Substitutions in a minibinder against DNA polymerase III subunit chi

The target was the chi subunit of DNA polymerase III from Pseudomonadota, part of the bacterial replication machinery. The site was a stretch of helix and its adjoining loops, where acidic side chains flanked an aromatic patch.

Target sequence: MTEIFFYQLERSRLEEALPSLLEKTLAKGWRALVKADTPEALEALDEALWTYRDESFLPHGTSGAEEPVLLSLSDEAPNGAAAAFLTPGTEMDAEAMKGFERCVLLFDQAGTADARERWKALKAEGFDVTYWRQDARGRWEKAG

Starting minibinder, 63 residues: MSEEDLEIMREIKGQARDHSRSDTSPQATANLIEFILEQRKKTTNPGALEAIDYFLDKARAKQ

Backbone model:
């Protein structure tokens, strides 16, 4: 059953949190889909992934099947992604989520109410759901 | 990774990003490939070479 991780963006912005999560995903030998809400958000994520750390690179792009990290406005993962990263404002129905080994739902303060409703619905459908939040030092810890 | 290798990483990432956003014409792509090949000569660091070869392969696929 697909693992569902809810990540609450409290002390970090999306652009600060996402690169390290993607690095961990690639280190597992997985590819990733990163879904953005708007073309503007997609461009901002692309910028962030180019510049997050000088000594590193994340192989990424928007052009399809060859990208280890695919940035997209859609649910399609022609690159064979095992992990889907749903950024704030995006949606994916439960059937599409089943195509991935893991779905990471990132939400901010504005999205908290919607995230709570999604949590309840996915738990009721039998998904393995974990909630993560940052401690005072910005580290991710399981919270439910 | 040395300071020279970090500079190479920054330069290649910057040029690849600018190319992907602005001008992917055959001439611009050829210019990017030439630039990457020049940077490749300046390093023996395995991590830098991995990044260089990724960007080189990606640029050549667009020719």
């Amino acid at each position: 059953m697909t693992e569902i991780f809810f990540y609450q963006l409290e002390r970090s912005r999306l652009e600060e949190a996402l690169p390290s999560l993607l690095e961990k995903t690639l280190a597992k030998g997985w590819r990733a889909l990163v879904k953005a809400d708007t073309p503007e958000a997609l461009e901002a994520l692309d910028e962030a992934l180019w510049t997050y750390r000088d000594e590193s690179f994340l192989p990424h792009g928007t052009s399809g099947a060859e990208e280890p990290v695919l940035l997209s406005l859609s649910d399609e993962a022609p690159n064979g992604a095992a992990a889907a990263f749903l950024t704030p404002g995006t949606e994916m129905d439960a059937e599409a989520m089943k195509g991935f080994e893991r779905c990471v739902l990132l939400f901010d303060q504005a999205g908290t109410a919607d995230a709570r409703e999604r949590w309840k619905a996915l738990k009721a459908e039998g998904f393995d759901v974990t909630y993560w939040r940052q401690d005072a030092r910005g580290r991710w810890e399981k919270a439910g | 990774m040395s300071e020279e290798d970090l500079e190479i990483m920054r330069e290649i990432k910057g040029q690849a990003r600018d190319h992907s956003r602005s001008d992917t014409s055959p001439q611009a792509t050829a210019n990017l490939i030439e630039f990457i090949l020049e940077q490749r000569k300046k390093t023996t660091n395995p991590g830098a070479l991995e990044a260089i070869d990724y960007f080189l392969d990606k640029a050549r696929a667009k020719q």

The target's Trp50, Phe57 and Pro59 formed the patch, with Asp46, Glu47, Asp54, Glu55, Glu66 and Glu67 around it. The binder met this surface mainly with helices 1 and 3. All structures and binding effects described here were computed, and none was measured in an experiment.

The first variant had tryptophan in place of Lys58, in binder helix 3, and predicted affinity was much higher. The lysine had formed a salt bridge with target Glu67 and a hydrogen bond to the His60 backbone. Tryptophan lay against target Trp50, Phe57 and Pro59 and hydrogen-bonded to Glu67, so its broad ring probably suited the patch. Binder Lys62 also gained salt bridges with target Glu66 and Glu67, while binder Glu50 and Ala51 left target Phe57. This became the running best.

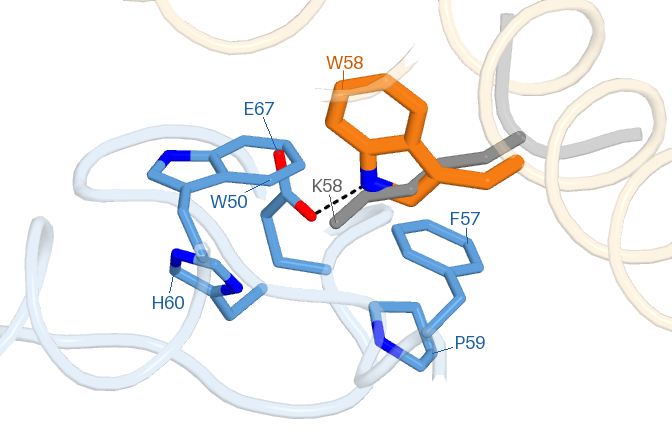
Tryptophan (orange) in place of binder Lys58 (gray), with target Trp50, Phe57, Pro59, His60 and Glu67 in blue. Only one of the repeated predictions is pictured each time, with dashes for its possible hydrogen bonds; the description keeps to bonds found in a majority of the models.

Valine in place of Tyr54, one turn earlier in helix 3, had a positive predicted effect. Tyrosine had touched target Phe57 and Pro59, whereas valine touched only Pro59. Binder Trp58 gained a hydrogen bond to the target's His60 backbone, suggesting that a smaller neighbour let it settle. Val54 was carried forward with Trp58.

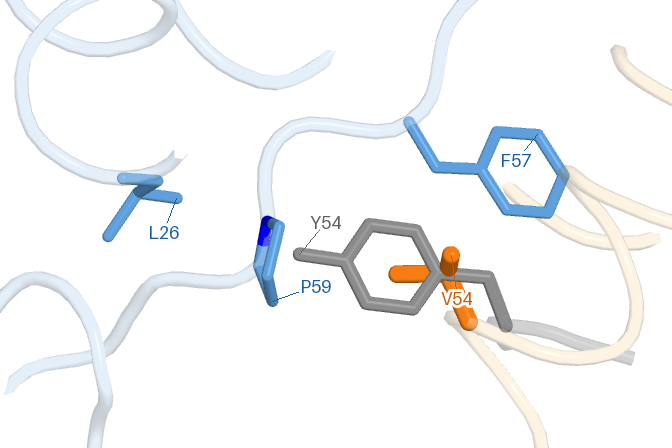
Valine in place of binder Tyr54, with target Leu26, Phe57 and Pro59.

With asparagine in place of Trp58, predicted affinity was much lower. Asparagine touched target Phe57 and Pro59 but lacked the tryptophan's contact with Trp50 and its hydrogen bonds to His60 and Glu67. The small amide seemed unable to span the site, and Trp58 stayed.

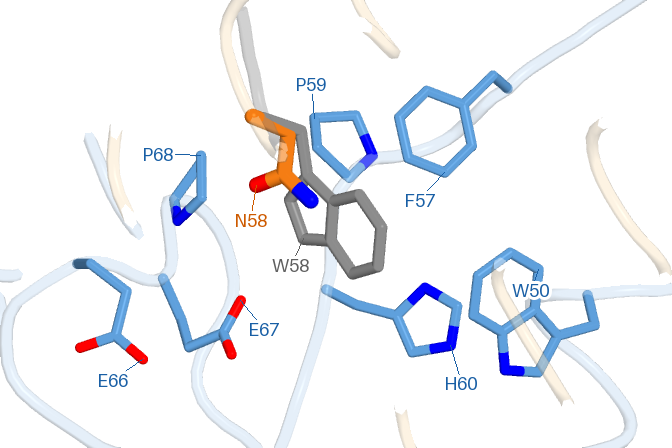
Asparagine in place of binder Trp58, near target Trp50, Phe57, Pro59, His60 and Glu67.

Tryptophan in place of Phe55, in helix 3, had a large negative predicted effect. The new ring kept the contact with target Phe57 and added Trp50, but binder Leu6 lost target Asp54. The extra bulk may have disturbed the fit, and it was not retained.

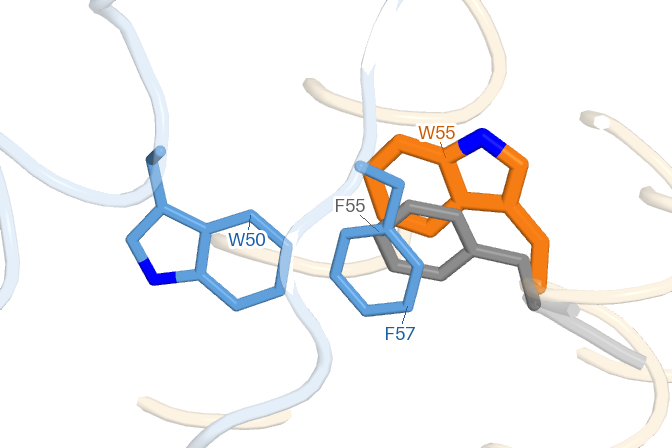
Tryptophan in place of binder Phe55, with target Trp50 and Phe57.

In helix 1, asparagine in place of Leu6 lowered predicted affinity. Leucine had rested against target Asp54 and Glu55, while asparagine reached only Glu55, perhaps because it offered the loop less nonpolar surface. The running best was unchanged.

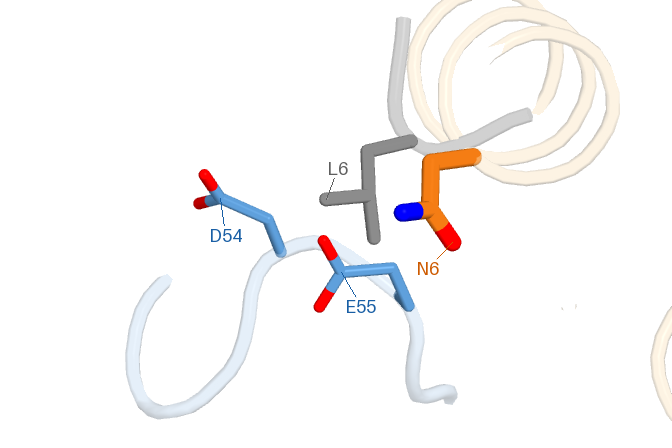
Asparagine in place of binder Leu6, with target Asp54 and Glu55.

Arginine in place of Leu6 also gave lower predicted affinity and was set aside. It too kept target Glu55 and lost Asp54. Although its charge matched this acidic loop, it formed no salt bridge to compensate.

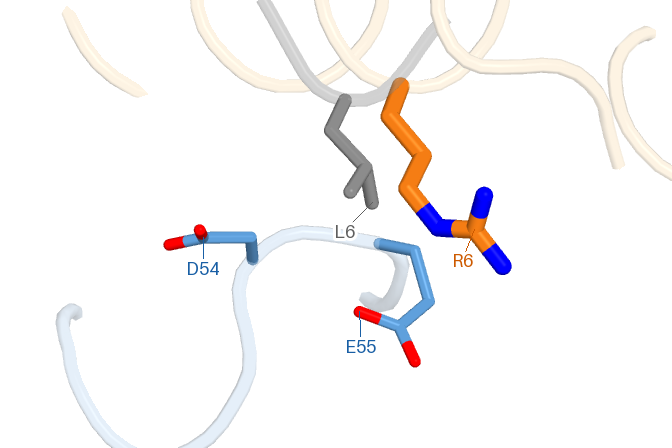
Arginine in place of binder Leu6, beside target Asp54 and Glu55.

For tyrosine in place of Arg10, in helix 1, the predicted effect was about neutral. Both side chains lay against target Asp54, and a hydrogen bond replaced the salt bridge. That apparently sufficed, even though binder Lys13 lost some contact with target Trp50 and Asp54. The running best kept Arg10.

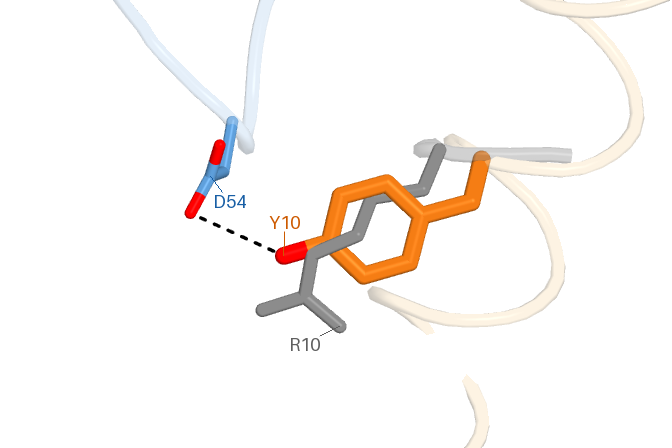
Tyrosine in place of binder Arg10, with target Asp54.

Serine in place of Lys62, at the end of helix 3, made predicted affinity much lower. Lysine had paired with target Glu66 and Glu67, while serine made no lasting contact. It presumably lacked both the reach and the charge, and was dropped.

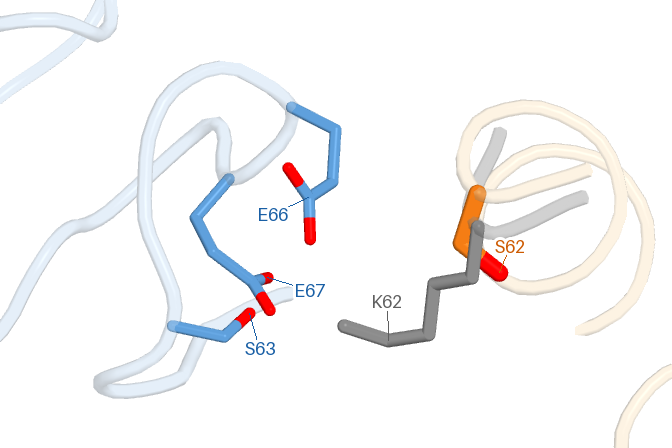
Serine in place of binder Lys62, with target Ser63, Glu66 and Glu67.

With valine in place of Ala16, in helix 1, the predicted effect was strongly negative. Valine still touched target Trp50, but binder Trp58 lost that ring, and binder Arg21 exchanged target Glu47 for Glu43 as a salt-bridge partner. A branched side chain probably crowded a close approach to the target. Ala16 stayed.

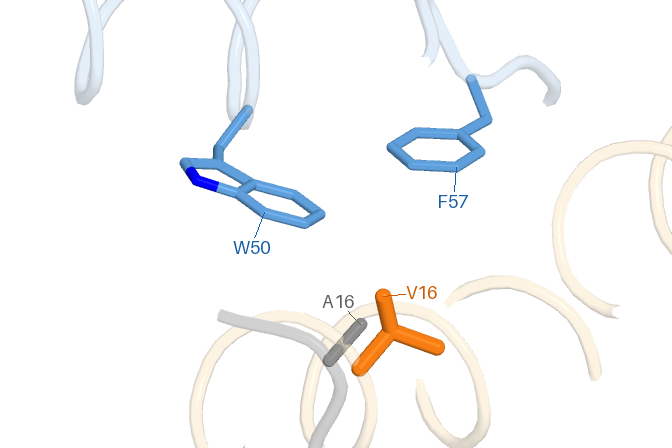
Valine in place of binder Ala16, with target Trp50 and Phe57.

Leucine in place of Arg17, the next residue in helix 1, lowered predicted affinity. It preserved the packing against target Trp50 but gave up the salt bridge with Glu47. Nonpolar contact alone seemed insufficient at this edge of the patch, so arginine remained.

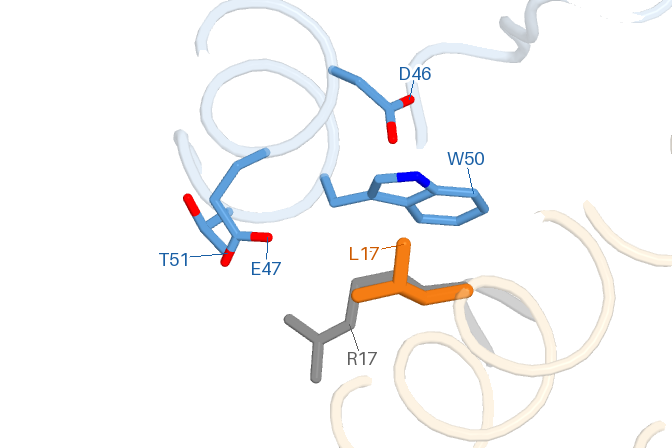
Leucine in place of binder Arg17, with target Asp46, Glu47, Trp50 and Thr51.

Tyrosine in place of Lys62 had a negative predicted effect and was not kept. It lay against target Glu66 and hydrogen-bonded to Glu67, but the salt bridges were gone. The remaining contact may explain why it cost less than serine.

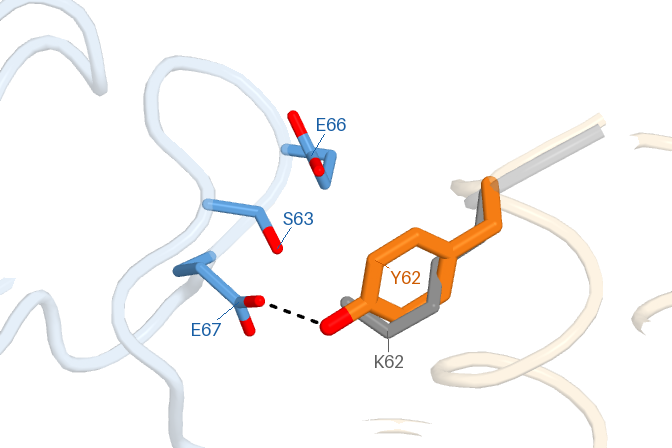
Tyrosine in place of binder Lys62, near target Ser63, Glu66 and Glu67.

The variant with arginine in place of Phe55 had lower predicted affinity. Arginine kept the contact with target Phe57 and added a hydrogen bond to the target's Glu55 backbone, yet binder Met1, Leu6 and Val54 all lost packing. As with tryptophan, accommodating this side chain appeared to cost contacts elsewhere. The running best stood.

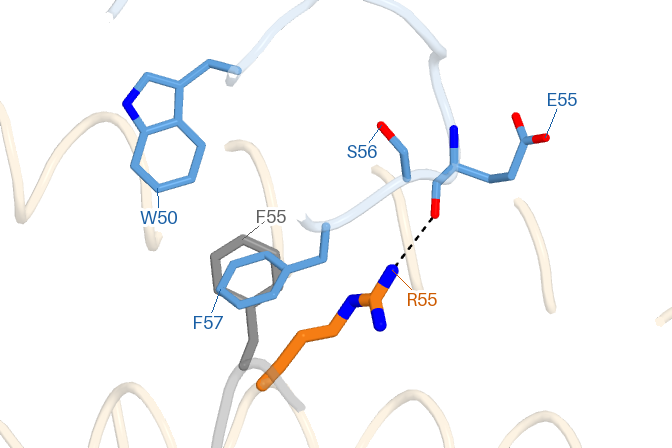
Arginine in place of binder Phe55, with target Trp50, Glu55, Ser56 and Phe57.

Lysine in place of Leu6 lowered predicted affinity. It held target Asp54 but lost Glu55 and formed no salt bridge. Of the side chains tried here, only leucine touched both, which may be why it remained the preferred one.

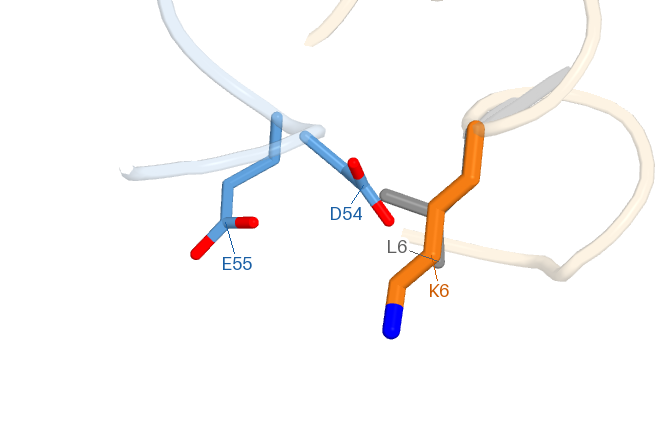
Lysine in place of binder Leu6, with target Asp54 and Glu55.

Glutamate in place of Ala16 had a large negative predicted effect and was discarded. The complex could not be modelled reliably, so no new contacts could be read. Given the valine result, a larger and charged side chain plausibly did not fit where alanine met target Trp50.

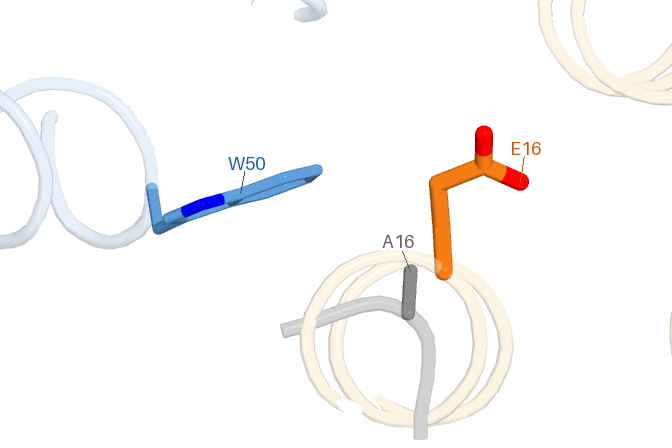
Glutamate in place of binder Ala16, with target Trp50.

Lysine in place of Trp58 restored the starting residue, and predicted affinity was much lower. Lysine touched target Phe57 and Pro59, hydrogen-bonded to the His60 backbone and formed a salt bridge with Glu67. Like asparagine, however, it missed target Trp50, which pointed to aromatic packing as the tryptophan's advantage. Trp58 was retained.

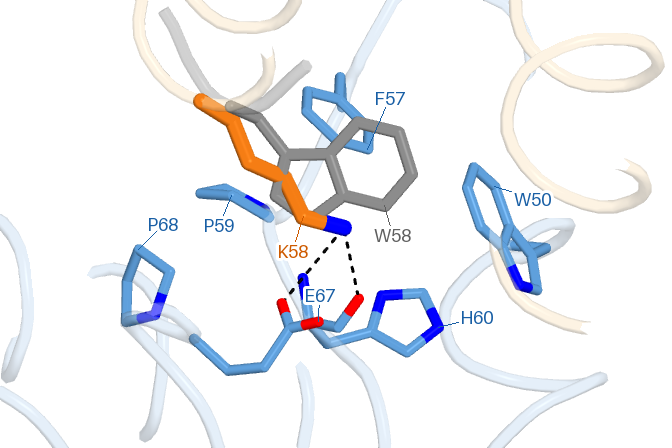
Lysine in place of binder Trp58, near target Trp50, Phe57, Pro59, His60 and Glu67.

With alanine in place of Phe55, predicted affinity was higher. Alanine still touched target Phe57, which binder Ala16 now reached as well, and binder Ala61 met target Glu66. Removing bulk probably let both helices sit closer, consistent with the tryptophan and arginine results here. This became the running best.

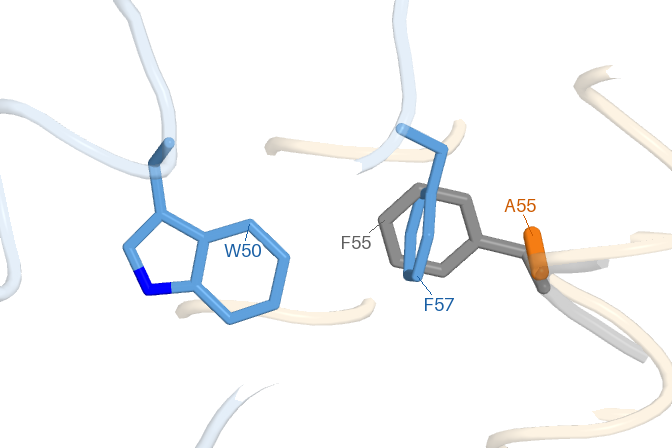
Alanine in place of binder Phe55, with target Trp50 and Phe57.

Glutamate in place of Lys13, in helix 1, had a negative predicted effect. Lysine had hydrogen-bonded to the target backbone at Trp50, Arg53, Asp54 and Ser56 while lying against Trp50 and Phe57. Glutamate kept only the Phe57 contact. It could not donate those bonds and brought a like charge near target Asp54, both likely penalties. Lys13 stayed.

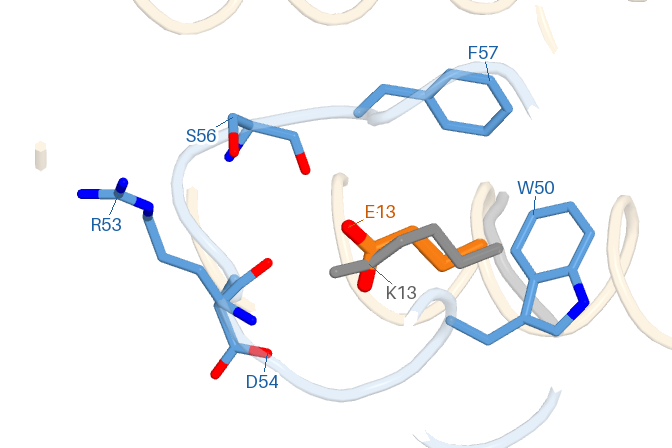
Glutamate in place of binder Lys13, with target Trp50, Arg53, Asp54, Ser56 and Phe57.

The best design overall carried three substitutions: valine in place of Tyr54, alanine in place of Phe55 and tryptophan in place of Lys58. Its predicted affinity was much higher than that of the start, and its interface was modelled with confidence.

Final sequence: MSEEDLEIMREIKGQARDHSRSDTSPQATANLIEFILEQRKKTTNPGALEAIDVALDWARAKQ

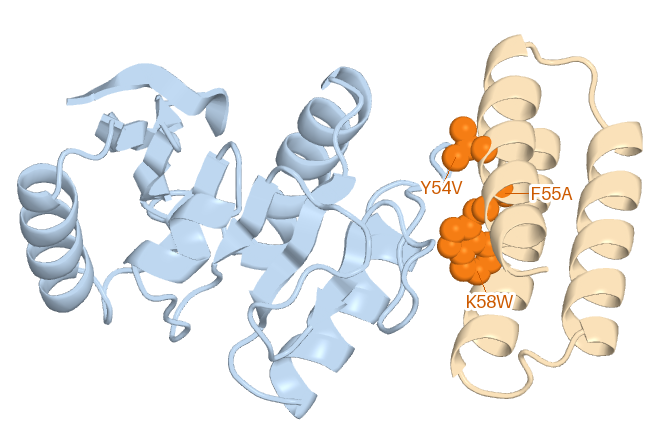
The final complex, with the target pale blue, the binder pale orange and the side chains that differ from the start as orange spheres.

The predictions favored a binder with tryptophan at position 58, covering target Trp50, Phe57 and Pro59 and hydrogen-bonding to His60 and Glu67. Around it they favored small nonpolar binder residues: Ala16, Val54 and Ala55. Larger side chains fared worse at all three positions, even when they added contacts of their own.

Around the patch, the predictions favored binder Lys62 against target Glu66 and Glu67, binder Arg17 against target Glu47, and binder Lys13 donating hydrogen bonds to the target backbone. Binder Arg21 paired with target Asp46 and Glu47 but was never varied, and position 10 accepted arginine or tyrosine. The changes to avoid in the binder were losing the ring at 58, crowding 16 or 55, removing the positive charge at 13, 17 or 62, and replacing Leu6 with a polar or basic residue merely because the target nearby was acidic.